The target is a putative host cell surface-exposed lipoprotein from Bacillota with an Ltp-like HTH region, and this sequence may be just one domain of it: MIKGQQYAERMYMSERGVYDQLVSEYGENFPEEAAQYAIENIKADYNKNALEKAKTYQSRMSMSRDSIWEQLVSEHGENFTEEQANFALENLPN

The starting binder is an antibody Fv: VH: EVQLVQSGAEVKKPGASVKVSCKASGYTKNGNSMHWVRQAPGQGLEWIGGIFLSIRSTVYRRKFQGRVTMTADTSTSTVYMELSSLRSEDTAVYYCARDVHAAGQLVWGQGTLVTVSS VL: DVQVTQSPSSLSASVGDRVTITCRSSQSLDEDYALGTFSWYLHKPGKAPQLLIYEASQRASGVPDRFSGSGSGTDFTLTISSLQPEDFATYYCMQIDLLFITFGQGTKVEIK

Backbone model:
């Protein structure tokens, strides 16, 4: 529970990213039911998280807006929803 | 479980290029980058660069900029590092490493010895 | 470029000793976020580096309780509470943020 909230709030993770981190043998190694319960009870703004990740990619990596979007939605990347990635791009400074 | 298998040892002459491969098996949805790290005899670990697998975006340590190219072939789950204009000080064990955790957990390949000798 | 300064560069200790290794990052990140970027590795000749600590203080699977990590801001510490013969190795801290990795210079731990 506490680790899920930390991943979401402090590391700007997507909801899918938090779940995967909680169940991963390289992460917290929680049972799937415990991880599912945790993400259902996390209070996080995943639109804001997507935006914060986008800002970091833009400023640190000099990535194009299209590349940022792809990294945000990829299941091998940040694994945000398309709606969350769209929100991030709409609010990303030029 | 994520496992990384690298290509075999190489012996090269100064001025040549070497291309080392790293094939990944296993999967985690968090972590989306592959890295190359080397250790020369008597030296510490030295990061060379990294690549995001989803978009193939790369960053190289400034020291290697212009001599290194990292590529990925998603169809074979393989990442490559090519180092050109080899010098004797490039003799090292080269490791690939995969980020399997957003918080900096790496799974390492077995290492590839590259020897550069005249 | 981010620099991570690790100390000491080497040390000698007896079995049972408490060993402390420190790293300092030149990178100023949000304090809570910085914790998630920091890890410690053990490296023995002929083997790939072995993860000991991730997220500054979390022990990796199978790592004995004698290994602990702590940190705040830019300063991070690995402690071995009671050194064992198998702990002879070189230790590295590592900071990773997105694609950027920086290693400390390494600390060679020699058993007396």
């Amino acid at each position: 529970m506490i680790k899920g909230q930390q991943y979401a709030e402090r590391m700007y993770m997507s909801e899918r990213g938090v779940y995967d981190q909680l169940v991963s043998e390289y992460g917290e190694n929680f049972p799937e039911e415990a991880a599912q319960y945790a993400i259902e009870n996390i209070k996080a703004d995943y639109n804001k998280n997507a935006l914060e990740k986008a800002k970091t990619y833009q400023s640190r990596m000099s990535m194009s807006r299209d590349s940022i979007w792809e990294q945000l939605v990829s299941e091998h990347g940040e694994n945000f929803t398309e709606e969350q990635a769209n929100f991030a791009l709409e609010n990303l400074p030029n | 479980e994520v496992q990384l298998v690298q290509s075999g040892a190489e012996v090269k002459k100064p001025g040549a290029s070497v291309k080392v491969s790293c094939k990944a098996s296993g999967y985690t949805k968090n972590g989306n980058s592959m890295h190359w790290v080397r250790q020369a005899p008597g030296q510490g670990l030295e990061w060379i660069g990294g690549i995001f697998l989803s978009i193939r975006s790369t960053v190289y340590r400034r020291k290697f900029q212009g001599r290194v190219t990292m590529t990925a072939d998603t169809s074979t789950s393989t990442v490559y590092m090519e180092l050109s204009s080899l010098r004797s000080e490039d003799t090292a064990v080269y490791y690939c490493a995969r980020d399997v955790h957003a918080a900096g957990q790496l799974v390492w390949g077995q290492g590839t010895l590259v020897t550069v000798s005249s | 470029d981010v620099q991570v300064t690790q100390s000491p560069s080497s040390l000698s200790a007896s079995v049972g000793d408490r060993v402390t290794i420190t790293c300092r990052s030149s990178q100023s990140l949000d304090e809570d976020y910085a914790l998630g970027t920091f890890s410690w590795y053990l490296h023995k000749p002929g083997k790939a580096p072995q993860l000991l600590i991730y997220e500054a203080s979390q022990r990796a699977s199978g790592v004995p309780d004698r290994f602990s990590g702590s940190g705040s801001g830019t300063d991070f510490t690995l402690t071995i509470s009671s050194l064992q013969p198998e702990d002879f190795a070189t230790y590295y801290c590592m900071q990773i943020d997105l694609l950027f990795i920086t290693f400390g210079q390494g600390t060679k731990v020699e058993i007396k």

The site is mostly helical, with two target loops, Ser24 to Glu28 and Ser74 to Glu78. CDR-H3 sits against target Gln21 and Tyr26, CDR-H1 reaches Asp20 and His76, and CDR-H2 and CDR-L3 share a largely hydrophobic patch around Tyr57 and Met61. The other VL loops face the target helix bearing Lys3, Tyr7 and Arg10.

Binder residues are marked VH or VL and numbered sequentially along each chain. Nothing here has been measured: the structures and all effects on binding are predictions. Each design is built on the current lead, initially the starting Fv, and compared with it.

The first design, VH Q105L in CDR-H3, underperforms the starting Fv in silico. The glutamine hydrogen-bonds to the backbone of target Tyr26, which a leucine side chain cannot do. Losing that bond is a plausible cause, although the leucine's own position is too uncertain to interpret.

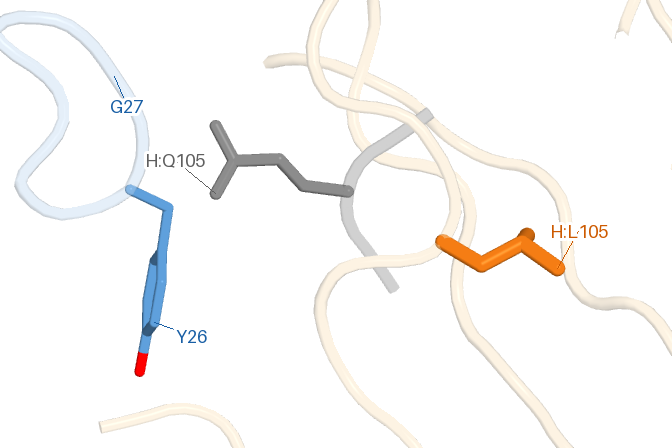
VH Q105L is shown near target Tyr26 and Gly27, with the old side chain in gray, the new one in orange and target residues in blue. The close-ups each come from a single predicted structure, whose polar contacts are dashed; only those that persist from model to model count as bonds in the text.

VH S54V in CDR-H2 outperforms the start in silico and becomes the current lead. Serine's hydrogen bond to target Gln71 gives way to valine resting against His76, while VH Ile55 gains contact with target Gln71 and VL Tyr33 with target Met11. An exposed hydrogen bond competes with water, so nonpolar contact may be worth more here.

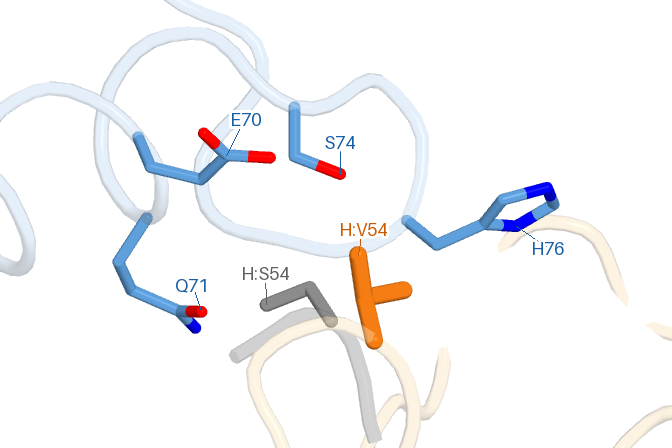
VH S54V is shown with target Glu70, Gln71, Ser74 and His76.

With VH Val54 in place, VH Q105L underperforms by a wide margin in silico. The bond to the target Tyr26 backbone disappears again, and the leucine still cannot be placed reliably. Glutamine stays.

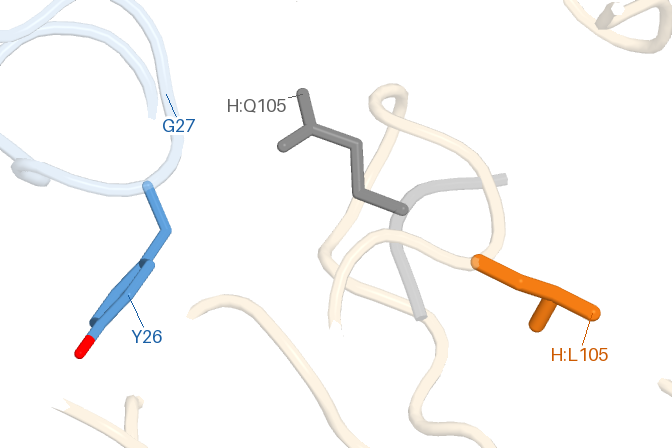
VH Q105L appears beside target Tyr26 and Gly27.

Reversing a charge in CDR-L2 with VL E55R leaves the prediction about level. Glutamate forms a salt bridge with target Lys3 but lies near the negative Glu28. Arginine has the opposite arrangement, pairing with Glu28 while lying near Lys3. Both touch and hydrogen-bond to target Tyr7. New hydrogen bonds join the arginine to target Gln6 and VL Tyr54 to target Glu28, yet the overall trade appears even, perhaps because either charge meets one attraction and one repulsion. Glutamate is retained.

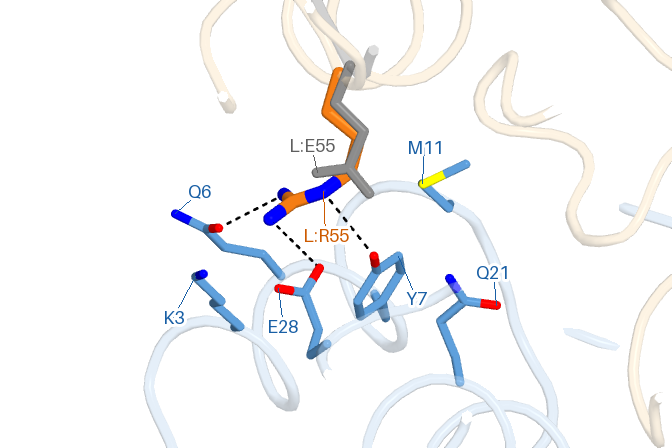
VL E55R is shown among target Lys3, Gln6, Tyr7 and Glu28.

The design carrying VL G36L in CDR-L1 outperforms the current lead in silico and takes its place. Glycine only grazes target Met11, whereas leucine lies against both Gln6 and Met11, probably filling vacant space along the helix. Elsewhere, VH Gln105 gains packing against target Tyr26, while VH Asn32 loses its contacts with target His76 and VL Tyr33 loses target Tyr12.

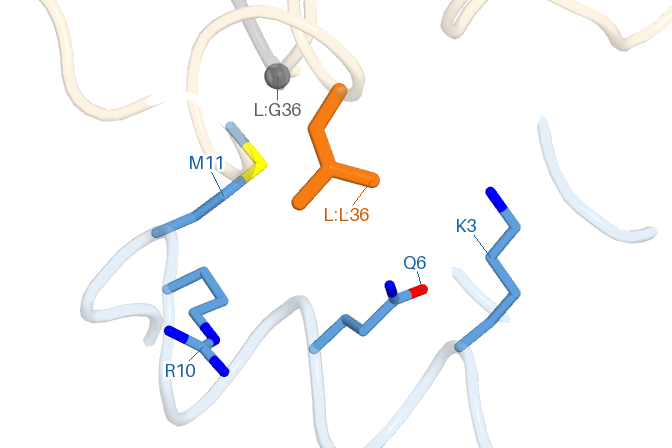
VL G36L is shown with target Lys3, Gln6, Arg10 and Met11.

On this background, VH Q105L underperforms heavily in silico and is dropped. Glutamine now both rests on target Tyr26 and bonds to its backbone, while leucine makes no lasting contact with the target. VH Leu106 picks up contact with Tyr26, but VH His101 loses its hydrogen bond to target Gln21. The repeated result suggests that the amide helps anchor CDR-H3.

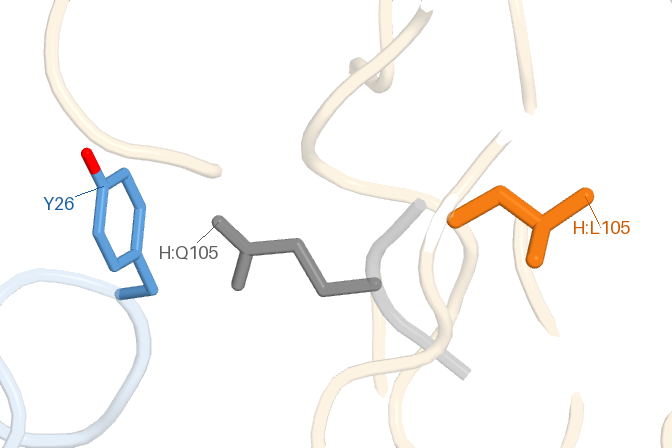
VH Q105L is shown next to target Tyr26.

Putting a small amide into CDR-L1 with VL L36N underperforms in silico, so leucine remains. Asparagine keeps the contact with target Met11 but loses Gln6, and VH Gln105 stops packing against target Tyr26. New contacts from VH Ala102 to target Met13 and VL Asp97 to target Arg60 apparently do not make up for a shorter, more polar side chain.

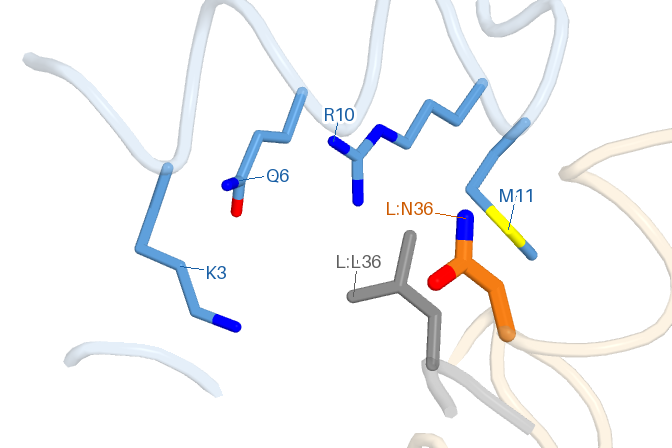
VL L36N appears with target Gln6, Arg10 and Met11.

VH N32H in CDR-H1 roughly ties with the current lead and is not kept. Asparagine touches target Gly77, and histidine adds a hydrogen bond to that residue's backbone and a contact with Glu78. Meanwhile VH Phe52 loses target Gln71, which may offset the gain.

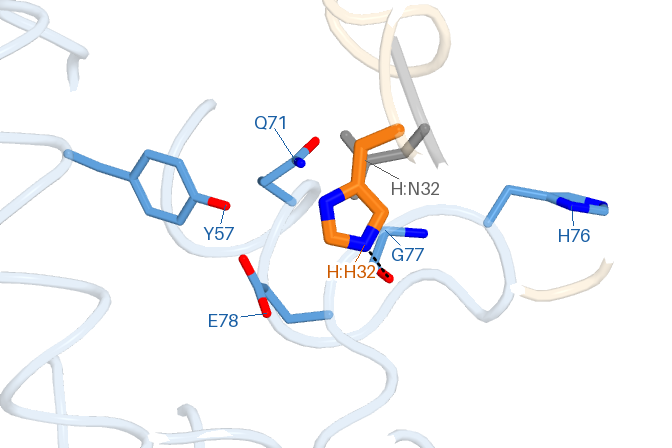
VH N32H is shown with target Gln71, His76, Gly77 and Glu78.

Little changes in silico with VH H101S in CDR-H3, and histidine stays. The histidine lies against target Gln21 and hydrogen-bonds to it. Serine touches target Tyr26 instead, and VH Ala102 gains target Met13, so the histidine's contacts seem replaceable.

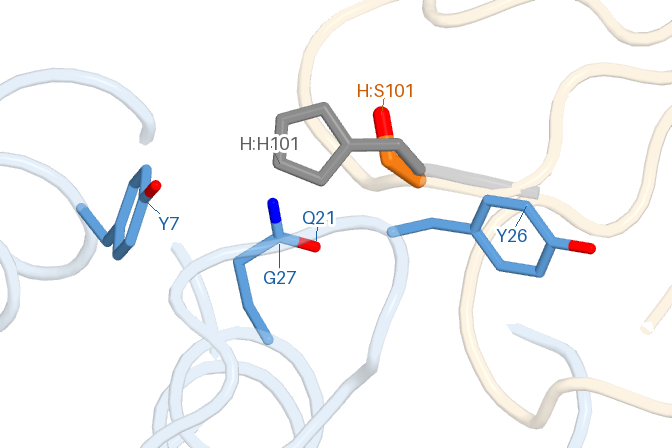
VH H101S is shown among target Tyr7, Gln21, Tyr26 and Gly27.

The CDR-H1 replacement VH N30I performs on a par with the current lead and is set aside. Both side chains contact target Asp20 and Gln21. Isoleucine gives up the hydrogen bond to Gln21 and reaches target Ser24, apparently an even exchange.

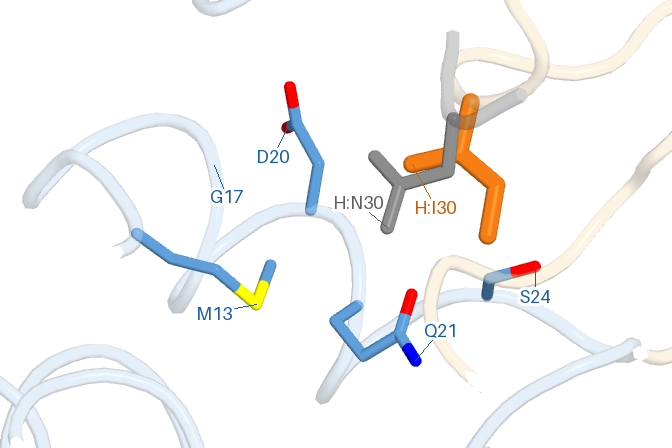
VH N30I appears near target Asp20, Gln21 and Ser24.

In CDR-H2, VH F52L outperforms the current lead in silico and is carried forward. Phenylalanine contacts target Tyr57, Met61 and Gln71, and leucine keeps these while adding Met63. A branched aliphatic side chain may fit between the methionines better than a flat ring does. VH Asn32 also gains a hydrogen bond to the target Gly77 backbone and VH Ala102 meets target Met13, while VL Leu98 loses target Arg60.

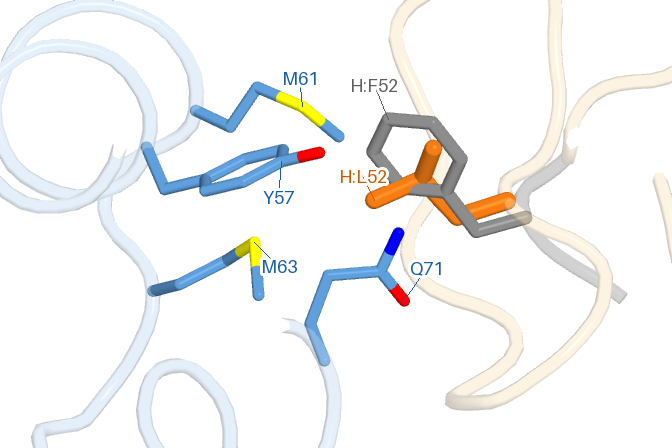
VH F52L is shown with target Tyr57, Met61, Met63 and Gln71.

Removing a side chain with VH H101G makes no clear difference in silico and is not adopted. Glycine has only a faint contact with target Gln21 and lacks histidine's hydrogen bond, but neighboring VH Ala102 now lies against Gln21 and may compensate. A salt bridge from VH Lys29 to target Glu75 also disappears.

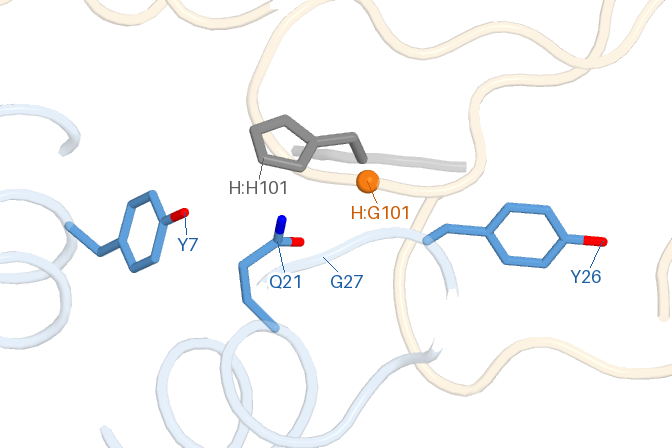
VH H101G is shown near target Tyr7, Gln21 and Tyr26.

VH H101Q comes out about even with the current lead, which keeps its histidine. Glutamine preserves the packing against target Gln21 without the hydrogen bond. Together with serine and glycine, it suggests that this bond adds little to predicted binding.

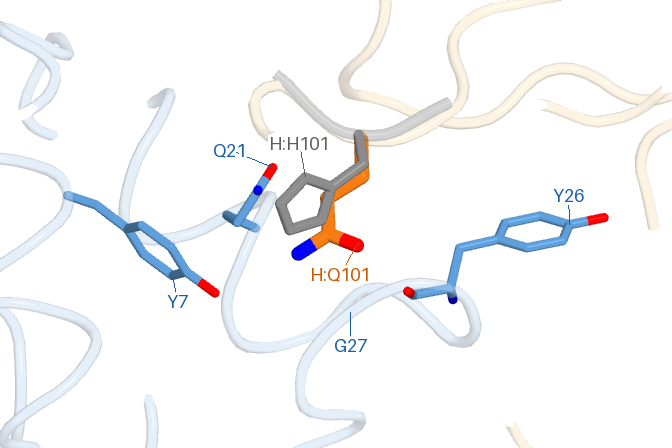
VH H101Q appears with target Tyr7, Gln21, Tyr26 and Gly27.

With VH S57K in CDR-H2, the computed result is essentially unchanged, and serine is retained. Serine touches target Met63, while lysine also lies along Met61 and bonds to its backbone. The contacts do not explain why these additions bring no benefit.

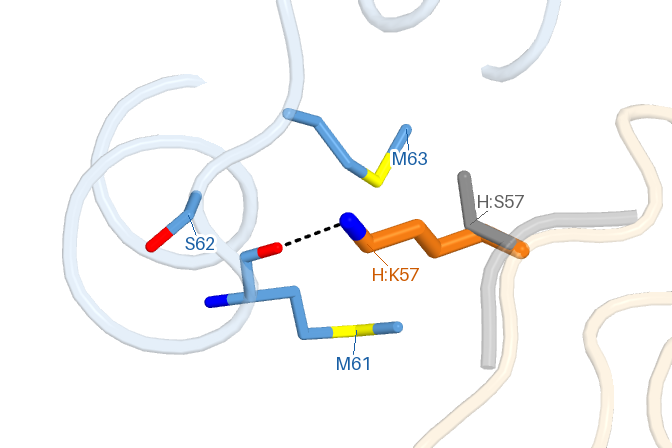
VH S57K is shown beside target Met61, Ser62 and Met63.

One position along, VH T58F underperforms severely in silico and is discarded. Threonine only brushes target Met61, and phenylalanine finds no consistent partner on the target. VH Ile55 gains target Ser67, and the salt bridge from VH Lys29 to target Glu75 is lost, but VH H101G loses that bridge without a clear penalty. The contacts therefore leave the drop unexplained; the bulky ring might disturb the shape of CDR-H2.

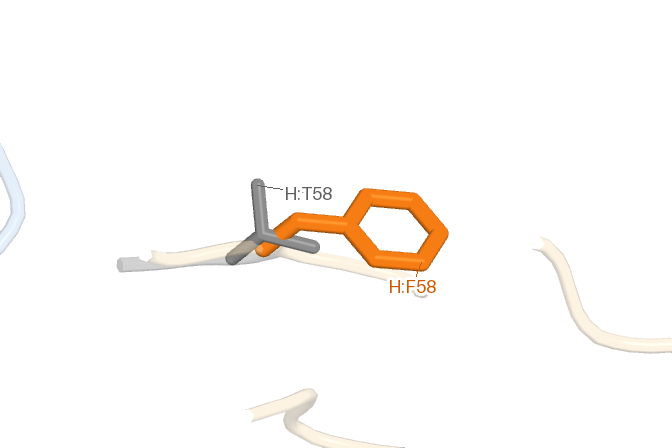
VH T58F is shown with no target residue close enough to be drawn.

Shortening a CDR-H2 side chain by one carbon, VH I55V outperforms in silico and gives a new current lead. Isoleucine contacts target Met63, Glu70 and Gln71, and valine exchanges Met63 for Ser67. VH Val54 also gains target Glu70, suggesting that the loop settles better against this helix. The improvement comes despite VH Lys29 losing its salt bridge with target Glu75 and VH Ala102 losing target Met13.

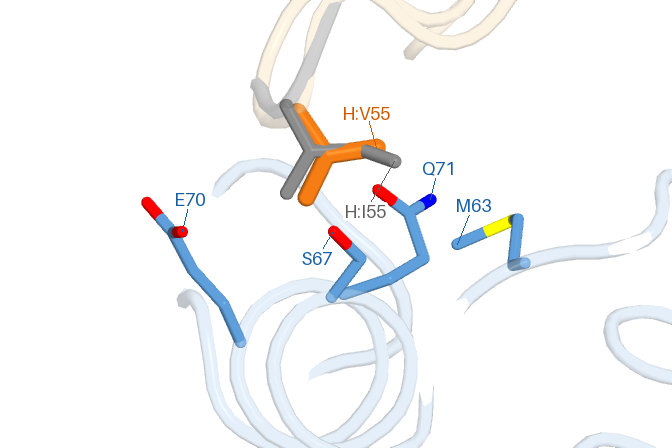
VH I55V is shown with target Met63, Ser67, Glu70 and Gln71.

VH N30H roughly matches the current lead in silico and is not taken forward. Asparagine rests on target Asp20 and hydrogen-bonds to Gln21, whereas histidine scarcely reaches Gln21. VH Ala102 regains target Met13. As with isoleucine at this position, the hydrogen bond appears dispensable.

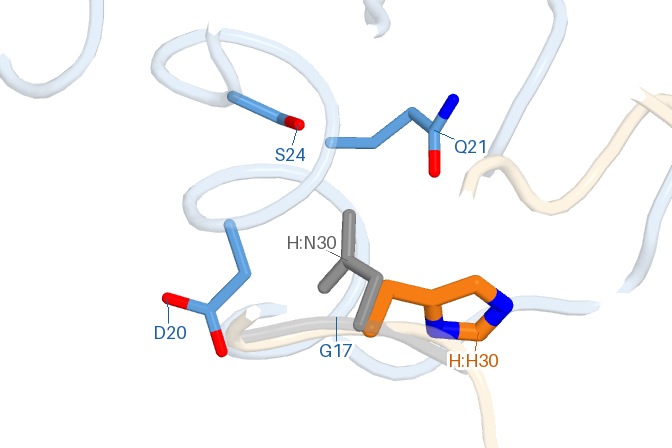
VH N30H appears near target Gly17, Asp20, Gln21 and Ser24.

The replacement VL L36D underperforms in silico, leaving leucine in place. In the current lead, leucine covers target Gln6, Arg10 and Met11. Aspartate keeps Met11 and forms a salt bridge with Arg10, but VL Asp32 loses its own bridge to that arginine, so the ion pair merely changes hands. Added contacts from VH Asn30 to target Gln21 and VH His101 to target Tyr7 do not rescue the design. Reduced nonpolar coverage of the helix would account for glycine, asparagine and aspartate all trailing leucine.

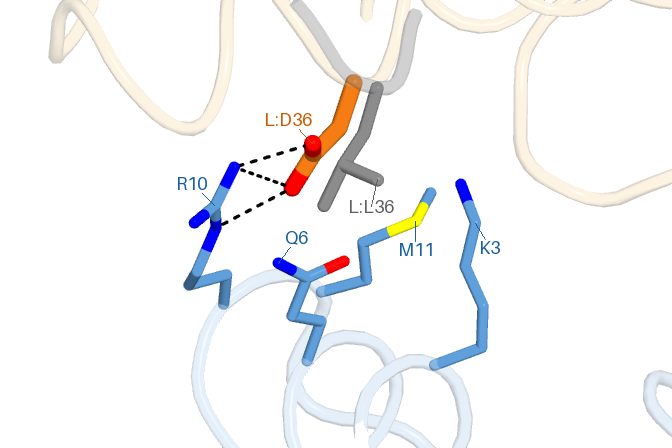
VL L36D is shown with target Lys3, Gln6, Arg10 and Met11.

The best design of the series combines VH F52L, S54V and I55V with VL G36L. It far outperforms the start in silico, and its interface is predicted with confidence: VH: EVQLVQSGAEVKKPGASVKVSCKASGYTKNGNSMHWVRQAPGQGLEWIGGILLVVRSTVYRRKFQGRVTMTADTSTSTVYMELSSLRSEDTAVYYCARDVHAAGQLVWGQGTLVTVSS VL: DVQVTQSPSSLSASVGDRVTITCRSSQSLDEDYALLTFSWYLHKPGKAPQLLIYEASQRASGVPDRFSGSGSGTDFTLTISSLQPEDFATYYCMQIDLLFITFGQGTKVEIK

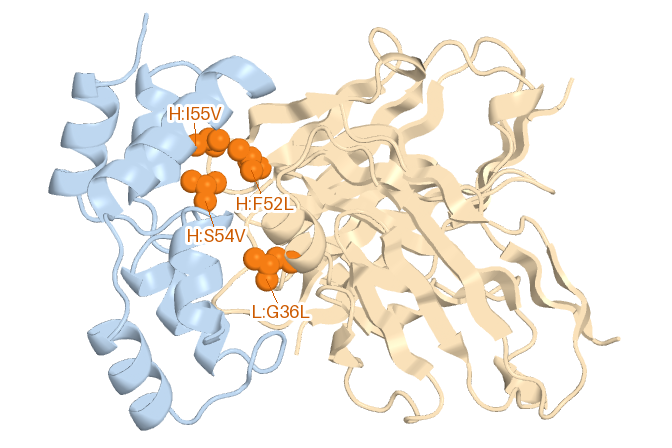
The whole final complex is shown with the target in pale blue, the binder in pale orange and the side chains that differ from the start as orange spheres.

For this target, the predictions favor modest aliphatic side chains against the helices. In CDR-H2, that means VH Leu52 on the target's Tyr57, Met61 and Met63 patch, with VH Val54 and Val55 along the stretch from Ser67 to His76. In CDR-L1, it means VL Leu36 across target Gln6, Arg10 and Met11. The polar side chain with the strongest support is VH Gln105, which bonds to the backbone of target Tyr26.

The modelled interface also has VH Val2, Val100 and Val107 around target Tyr26, and VL Leu98 and Leu99 on target Met61. Salt bridges join VL Asp32 to target Arg10 and VL Asp97 to target Arg60. None of these positions is varied, so their importance is inferred from contacts alone. VH positions 30, 32, 57 and 101 and VL position 55 tolerate the replacements tried, without clear gain.

The predictions argue against leucine at VH 105, phenylalanine at VH 58, and glycine or short polar side chains such as asparagine and aspartate at VL 36. Overall, they favor well-fitted nonpolar packing over extra hydrogen bonds or salt bridges, with the VH Gln105 anchor kept in place.